# Reading an antibody interface on Natterin-3

This site on Natterin-3 poses a mixed chemical problem: acidic side chains and histidines lie among prolines, aromatic rings and exposed backbone. A binder has to cover the nonpolar parts while compensating any polar group it shields from water.

Target sequence: MAYCGPTSYRPVAEWVQASNGSLPPNAIEVGYDGGDIIYVGRAHHQGDNIPGKFVPSHGSCYVAWGGEEHAYHQYEVLVAPYGVTLEWRFASGSDLPPGAIQGGSTADGEPLFIGRVNHDGAMCSGKVHPSHGVLYVPYGGQECPHDTFEVLVARTINF

Starting antibody Fv: VH: EVQLVQSGAEVKKPGASVKVSCKASGYTFASYIIHWVRQAPGQGLEWIGGILPAIDKIKYRRKFQGRVTMTADTSTSTVYMELSSLRSEDTAVYYCTRDPPDGSPRGEDYWGQGTLVTVSS VL: DVQVTQSPSSLSASVGDRVTITCRSSQSDEAEWLYRLLSWYLHKPGKAPQLLIYGASFRASGVPDRFSGSGSGTDFTLTISSLQPEDFATYYCLQTFDMRWTFGQGTKVEIK

The two are predicted to dock like this:
Amino acid sequence: MAYCGPTSYRPVAEWVQASNGSLPPNAIEVGYDGGDIIYVGRAHHQGDNIPGKFVPSHGSCYVAWGGEEHAYHQYEVLVAPYGVTLEWRFASGSDLPPGAIQGGSTADGEPLFIGRVNHDGAMCSGKVHPSHGVLYVPYGGQECPHDTFEVLVARTINF
Amino acid sequence: EVQLVQSGAEVKKPGASVKVSCKASGYTFASYIIHWVRQAPGQGLEWIGGILPAIDKIKYRRKFQGRVTMTADTSTSTVYMELSSLRSEDTAVYYCTRDPPDGSPRGEDYWGQGTLVTVSS
Amino acid sequence: DVQVTQSPSSLSASVGDRVTITCRSSQSDEAEWLYRLLSWYLHKPGKAPQLLIYGASFRASGVPDRFSGSGSGTDFTLTISSLQPEDFATYYCLQTFDMRWTFGQGTKVEIK
Repeated sequence: MAYCGPTSYRPVAEWVQASNGSLPPNAIEVGYDGGDIIYVGRAHHQGDNIPGKFVPSHGSCYVAWGGEEHAYHQYEVLVAPYGVTLEWRFASGSDLPPGAIQGGSTADGEPLFIGRVNHDGAMCSGKVHPSHGVLYVPYGGQECPHDTFEVLVARTINF
Repeated sequence: EVQLVQSGAEVKKPGASVKVSCKASGYTFASYIIHWVRQAPGQGLEWIGGILPAIDKIKYRRKFQGRVTMTADTSTSTVYMELSSLRSEDTAVYYCTRDPPDGSPRGEDYWGQGTLVTVSS
Repeated sequence: DVQVTQSPSSLSASVGDRVTITCRSSQSDEAEWLYRLLSWYLHKPGKAPQLLIYGASFRASGVPDRFSGSGSGTDFTLTISSLQPEDFATYYCLQTFDMRWTFGQGTKVEIK
């Protein structure tokens, strides 16, 4: 029997509980909104588990839902262990590149992927919604759609 | 209250075009996908296409590609569906309907009242 | 393209009967989770279609509990546990993906 320990896989990324602006180590950066660094966050809302944007200076993770932006002081932050590489790749619609990370789901089980886009000069992250072919980002109190965006993917490793 | 109000019935000759309107109210118009669905006599429901006004994202059923044009006017909260090169087979009731965005309450269902388009010589 | 096949095309039933309608989604290049994007609609002549079930199994607002949906993968079922006079209509499943809608052919439920 040949168990190949060196070829065992570790988790690519994980969700860490956080609150009130606390920022765990190795959090995944989205980009900037003015002087604020934006991170990938996630919060539950109305039965959905929604990827969104974590803004440490605001003490809040924001998620897009129902046409609006919703703020949560208790949230999860996506982190990647040292030596793990995640990358942002261009995508449009629901034709997602291999390795796209499922960051959440709707209450009825639709998977939600993690995307980012420059919205009005701010780099925002949000949820990629396959039934609509759209990335929705929370911004300015609103749920803002984009049909071209970058999706967070795990690097493909050739064996 | 969410409402979708469509333009009135149309009678057209083969080869003409028809433009059906769907005026929305009671919600943030640009943020929701509007779909067009028709039913010809004796036939099932048939999706024609959809539009997300905020970003002018449009999808058409392949069968209608090249004959259908959808547009949205955010200043009047109105979507339009124009079908050209009409045939007798295009006689149908045409409906607009709102798809929820991402995560609005999924149990809600809003349809226009329907527009009868009759194509006859 | 996703294809959706519905059966039967029609059925006759009496008030109080249990009615079962099936919908099969084609295997396609889309992801395996596509099956979770299925809805059921009721349609009567002269009226707009009415959403009954979304997400394969969730009842829409105001829909009586005699309507239930189930299924996974490519096979889905709408069940009416005890048919009522107002339930004689044509029923459609709907699959969504990338802003595209695909209806089944419909099932006409007629009074026996």

Every binding outcome here, like every structure, comes from prediction rather than measurement. Each round makes one change to the baseline, the best design so far. Numbering is sequential along each chain. Antibody residues are marked heavy-chain or light-chain, and unmarked numbered residues belong to the target.

## The light-chain loops and CDR-H3

In round one, with glutamate in place of light-chain Asp98, predicted binding is reduced. This CDR-L3 aspartate hydrogen-bonds to the backbone of Ser94. Glutamate lies against Gly93 and Ser94 and adds a backbone bond to Ser131, but loses the Ser94 bond. Since the charge is unchanged, side-chain length probably matters here.

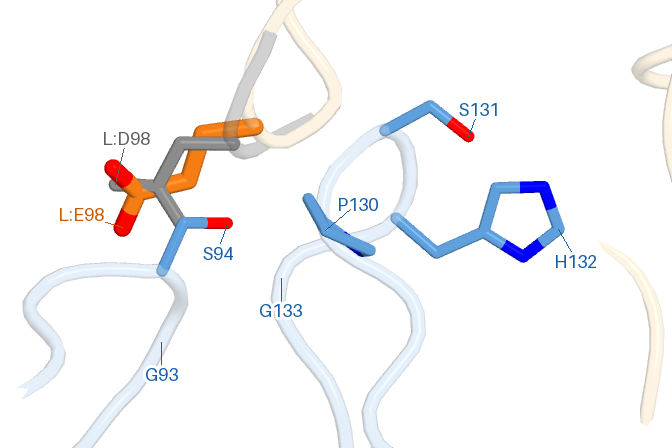
Glutamate in place of light-chain Asp98 near Ser94 and Ser131, with the old side chain gray, the new one orange and target residues blue. Dashes in these pictures mark polar contacts in a single prediction; the discussion ignores those that don't recur across predictions.

In round two, lysine in place of light-chain Gly55 is predicted to weaken binding greatly. The CDR-L2 glycine only grazes Asp108. The variant cannot be placed reliably on the target, so there are no new contacts to interpret.

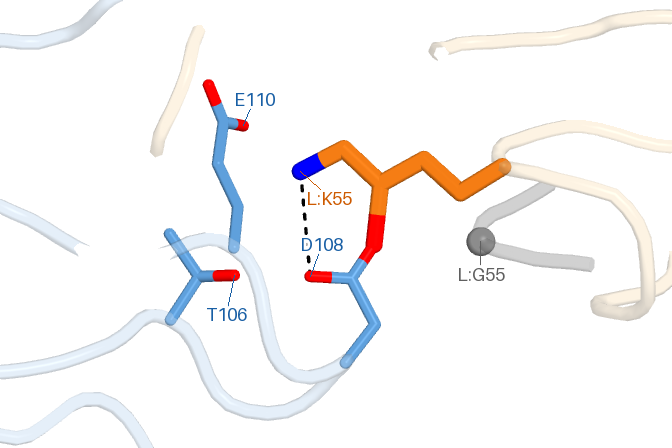
Lysine in place of light-chain Gly55, with Thr106, Asp108 and Glu110.

Tyrosine in place of heavy-chain Arg106, in round three, is computed to be roughly neutral for binding. The CDR-H3 arginine scarcely reaches Asp108, whereas tyrosine rests against Thr106, Ala107 and Asp108. Broader contact brings no clear benefit, and arginine stays.

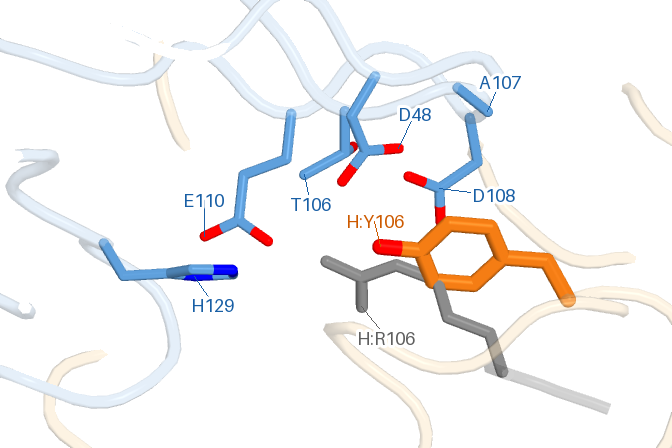
Tyrosine in place of heavy-chain Arg106, beside Thr106, Ala107 and Asp108.

With arginine in place of light-chain Gly55, the round-four antibody is expected to bind far less avidly. Glycine's slight contact with Asp108 again gives way to an uncertain placement. Both long, basic residues fare poorly despite the nearby acid, suggesting that space is tight or that the loop needs glycine's backbone freedom.

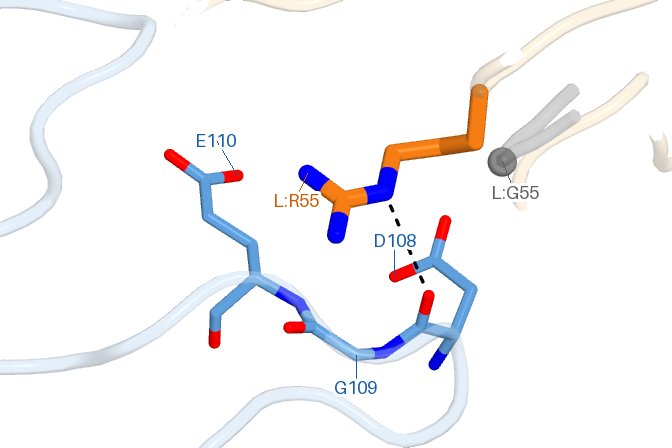
Arginine in place of light-chain Gly55, with Asp108, Gly109 and Glu110.

Round five puts arginine in place of heavy-chain Pro101, and the variant is predicted to associate more readily than the baseline. The CDR-H3 proline sits against Tyr136, while arginine forms salt bridges with Asp108 and Glu110. Pairing its spread-out positive charge with both acids plausibly outweighs the loss of a backbone hydrogen bond between heavy-chain Pro100 and His132. This becomes the baseline.

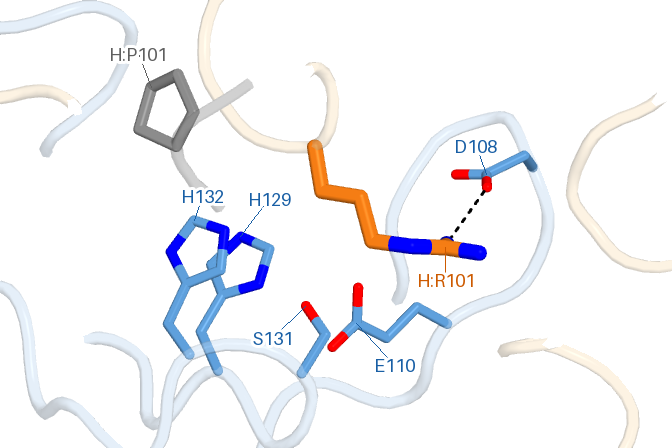
Arginine in place of heavy-chain Pro101 near Asp108 and Glu110, with the old binder laid onto the new pose.

## The light chain around Asp108 and Gly109

Following round six's change, histidine in place of light-chain Tyr54, modelled binding is enhanced. The framework tyrosine leans on Asp108, and histidine keeps that contact while adding a hydrogen bond. The smaller ring seems to position a donor better for this acid. The change is carried forward.

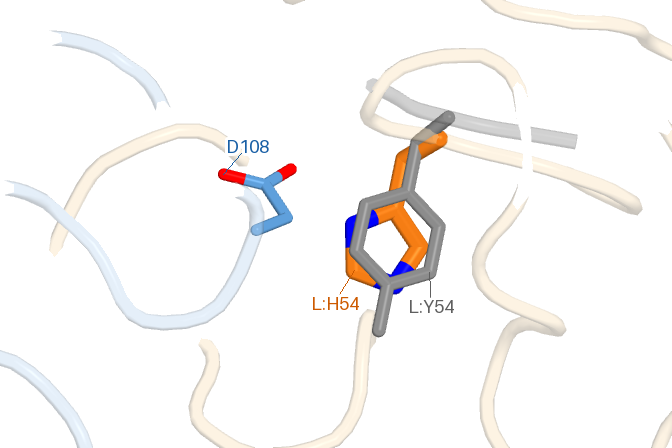
Histidine in place of light-chain Tyr54, beside Asp108.

In round seven, histidine in place of light-chain Arg36 is predicted to weaken binding. Either residue touches Gly109 from CDR-L1, but with histidine, heavy-chain Arg101 loses its salt bridges. The cost may therefore be indirect, which is a reason to inspect the whole interface after any change.

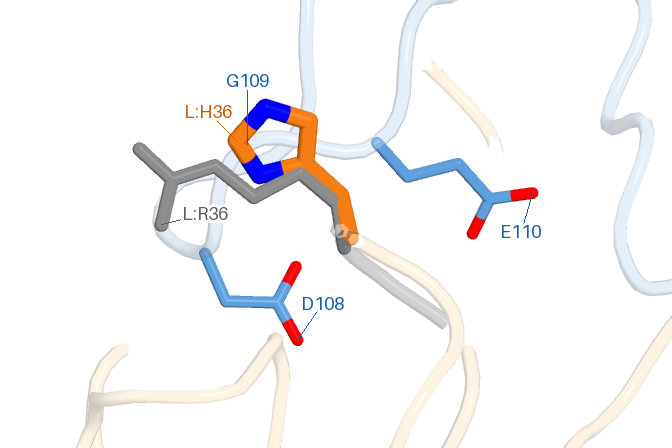
Histidine in place of light-chain Arg36, near Asp108, Gly109 and Glu110.

## The heavy chain around His132 and Pro145

Glutamine in place of heavy-chain Ile33, in round eight, severely hinders predicted binding. The CDR-H1 isoleucine presses against His132. Glutamine does too, and bonds to its backbone, but heavy-chain Lys57 and light-chain Met99 lose their contacts with that histidine, and heavy-chain Pro105 leaves Trp65. A branched, nonpolar shape appears more valuable here than a new hydrogen bond.

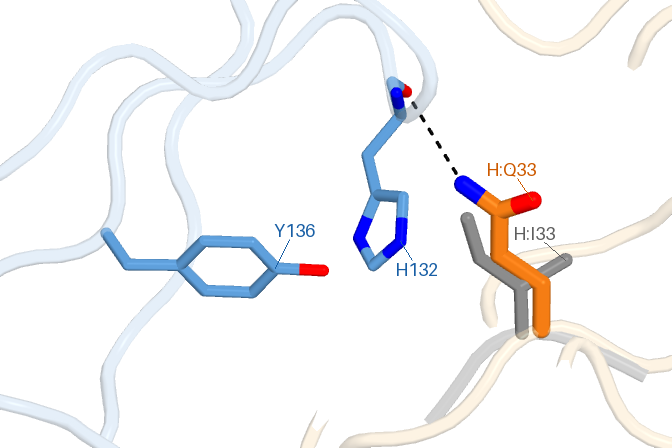
Glutamine in place of heavy-chain Ile33, with His132 and Tyr136.

With histidine in place of heavy-chain Ile55, the round-nine antibody is expected to bind much less avidly. The CDR-H2 isoleucine spans Pro145, His146 and Asp147. Histidine hydrogen-bonds to Asp147 but gives up His146, and contacts with Glu143, Trp65 and Pro130 are lost elsewhere. A flat, polar ring probably fits this stretch less snugly.

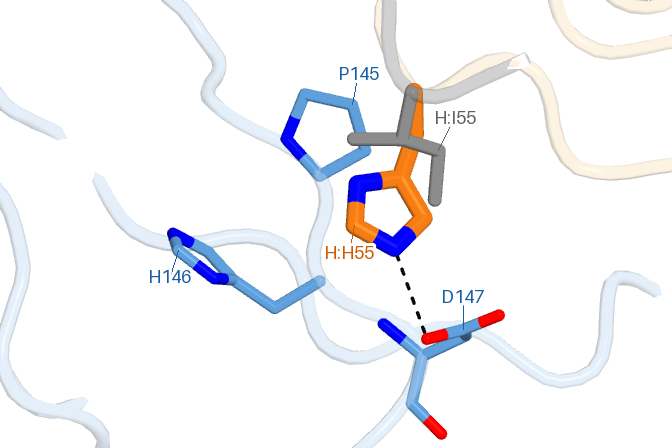
Histidine in place of heavy-chain Ile55, along Pro145, His146 and Asp147.

Round ten puts isoleucine in place of heavy-chain Asp99, and the variant is predicted to associate far less readily than the baseline. The CDR-H3 aspartate touches His132 and hydrogen-bonds to it. Isoleucine's side chain cannot make that bond and hardly meets the histidine, while heavy-chain Lys57 and light-chain Met99 again let go of it. His132 seems to need a polar partner as well as nonpolar cover.

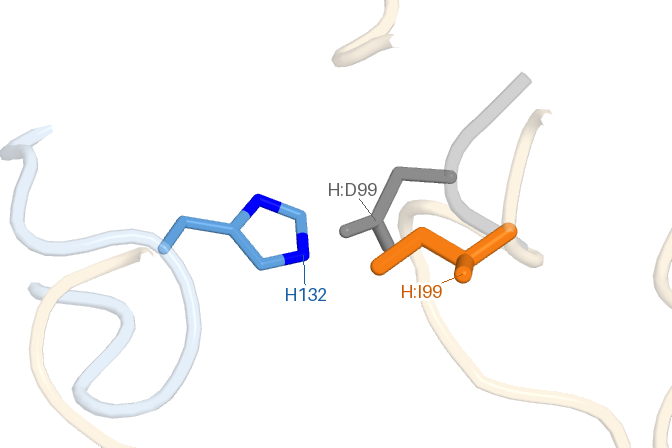
Isoleucine in place of heavy-chain Asp99, near His132.

## Loops facing Trp65, Asp108 and Asp147

Following round eleven's change, arginine in place of heavy-chain Ser104, computed binding is reduced. The CDR-H3 serine just brushes Trp65, while arginine lies against it. Elsewhere, heavy-chain Arg106 gains a salt bridge to Asp48, and heavy-chain Ser31 loses its bond to the backbone of Glu143. These mixed shifts do not clearly explain the result.

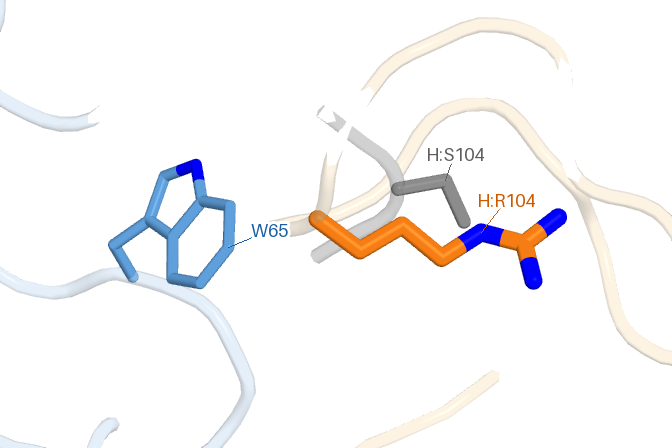
Arginine in place of heavy-chain Ser104, beside Trp65.

In round twelve, arginine in place of light-chain Phe58 is predicted to weaken binding sharply. Both residues contact Asp108 from CDR-L2, yet the new arginine makes no salt bridge, and heavy-chain Arg101 loses its bridges to Asp108 and Glu110. The aromatic ring may support that pairing, or the added positive charge may disturb it.

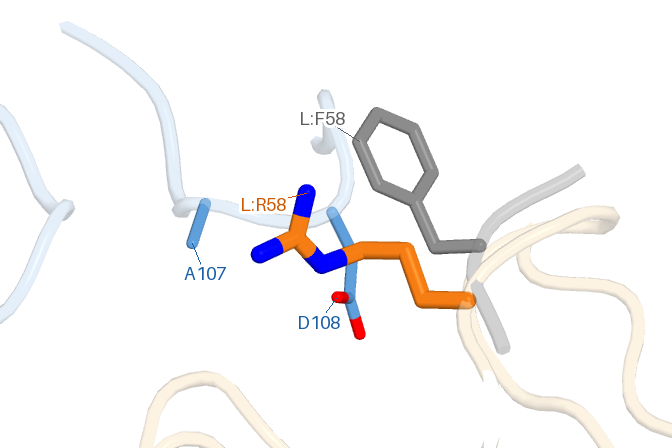
Arginine in place of light-chain Phe58, near Ala107 and Asp108.

Lysine in place of heavy-chain Ile55, in round thirteen, greatly hinders modelled binding. Isoleucine covers Pro145 through Asp147, whereas the lysine variant has no dependable bound structure. Together with the histidine result, this suggests that nonpolar fit matters more here than a partner for Asp147.

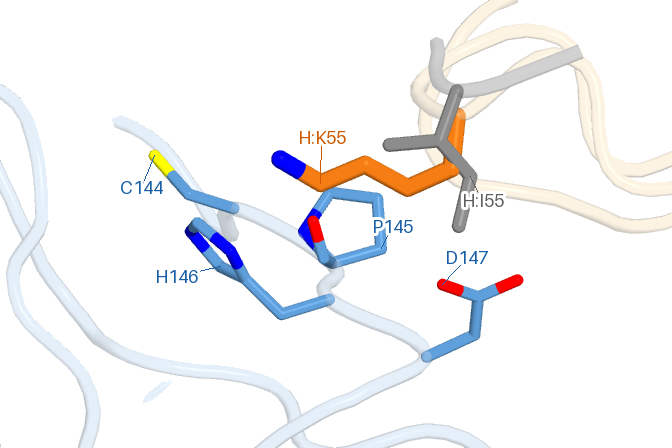
Lysine in place of heavy-chain Ile55 near Pro145, His146 and Asp147, with the variant laid onto the earlier design's pose.

## CDR-H1 beside Gly66

With isoleucine in place of heavy-chain Tyr32, the round-fourteen antibody is expected to bind more avidly. Isoleucine stays against Gly66 but lacks tyrosine's hydrogen bond to its backbone. Meanwhile, heavy-chain Thr28 gains a hydrogen bond to Glu68, heavy-chain Ser31 settles against Glu143, and heavy-chain Lys57 trades its His132 bond for contact with Val134. The smaller side chain may let its neighbors seat better. The change is kept.

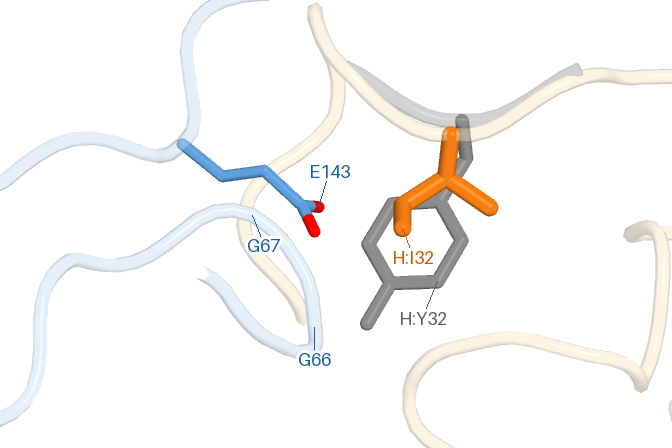
Isoleucine in place of heavy-chain Tyr32, with Gly66, Gly67 and Glu143.

## The whole interface

The best design in the series combines heavy-chain Ile32, heavy-chain Arg101 and light-chain His54, and its predicted binding ranks far above the start's.

Final sequence: VH: EVQLVQSGAEVKKPGASVKVSCKASGYTFASIIIHWVRQAPGQGLEWIGGILPAIDKIKYRRKFQGRVTMTADTSTSTVYMELSSLRSEDTAVYYCTRDPRDGSPRGEDYWGQGTLVTVSS VL: DVQVTQSPSSLSASVGDRVTITCRSSQSDEAEWLYRLLSWYLHKPGKAPQLLIHGASFRASGVPDRFSGSGSGTDFTLTISSLQPEDFATYYCLQTFDMRWTFGQGTKVEIK

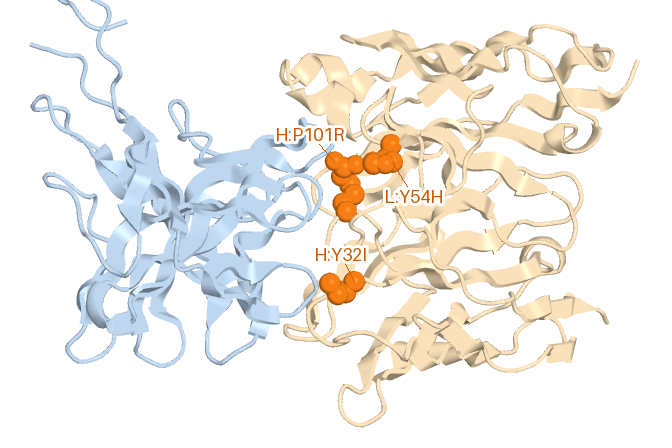
The final complex, with the target pale blue, the binder pale orange and side chains that differ from the start as orange spheres.

At Asp108 and Glu110, the predictions favor a well-placed positive charge, heavy-chain Arg101, supported by a hydrogen-bonding ring at light-chain His54, an aromatic ring at light-chain Phe58 and tiny light-chain Gly55. Around His132, they favor nonpolar heavy-chain Ile33 alongside polar heavy-chain Asp99. Branched nonpolar side chains suit heavy-chain positions 55 and 32, facing Pro145 and Gly66, while the short acid of light-chain Asp98 suits Ser94.

The predictions argue against long basic residues at light-chain positions 55 and 58 or heavy-chain position 104, histidine at light-chain position 36, and polar replacements at heavy-chain positions 33 and 55. On this surface, they favor judging each new charge or hydrogen bond against the contacts it displaces.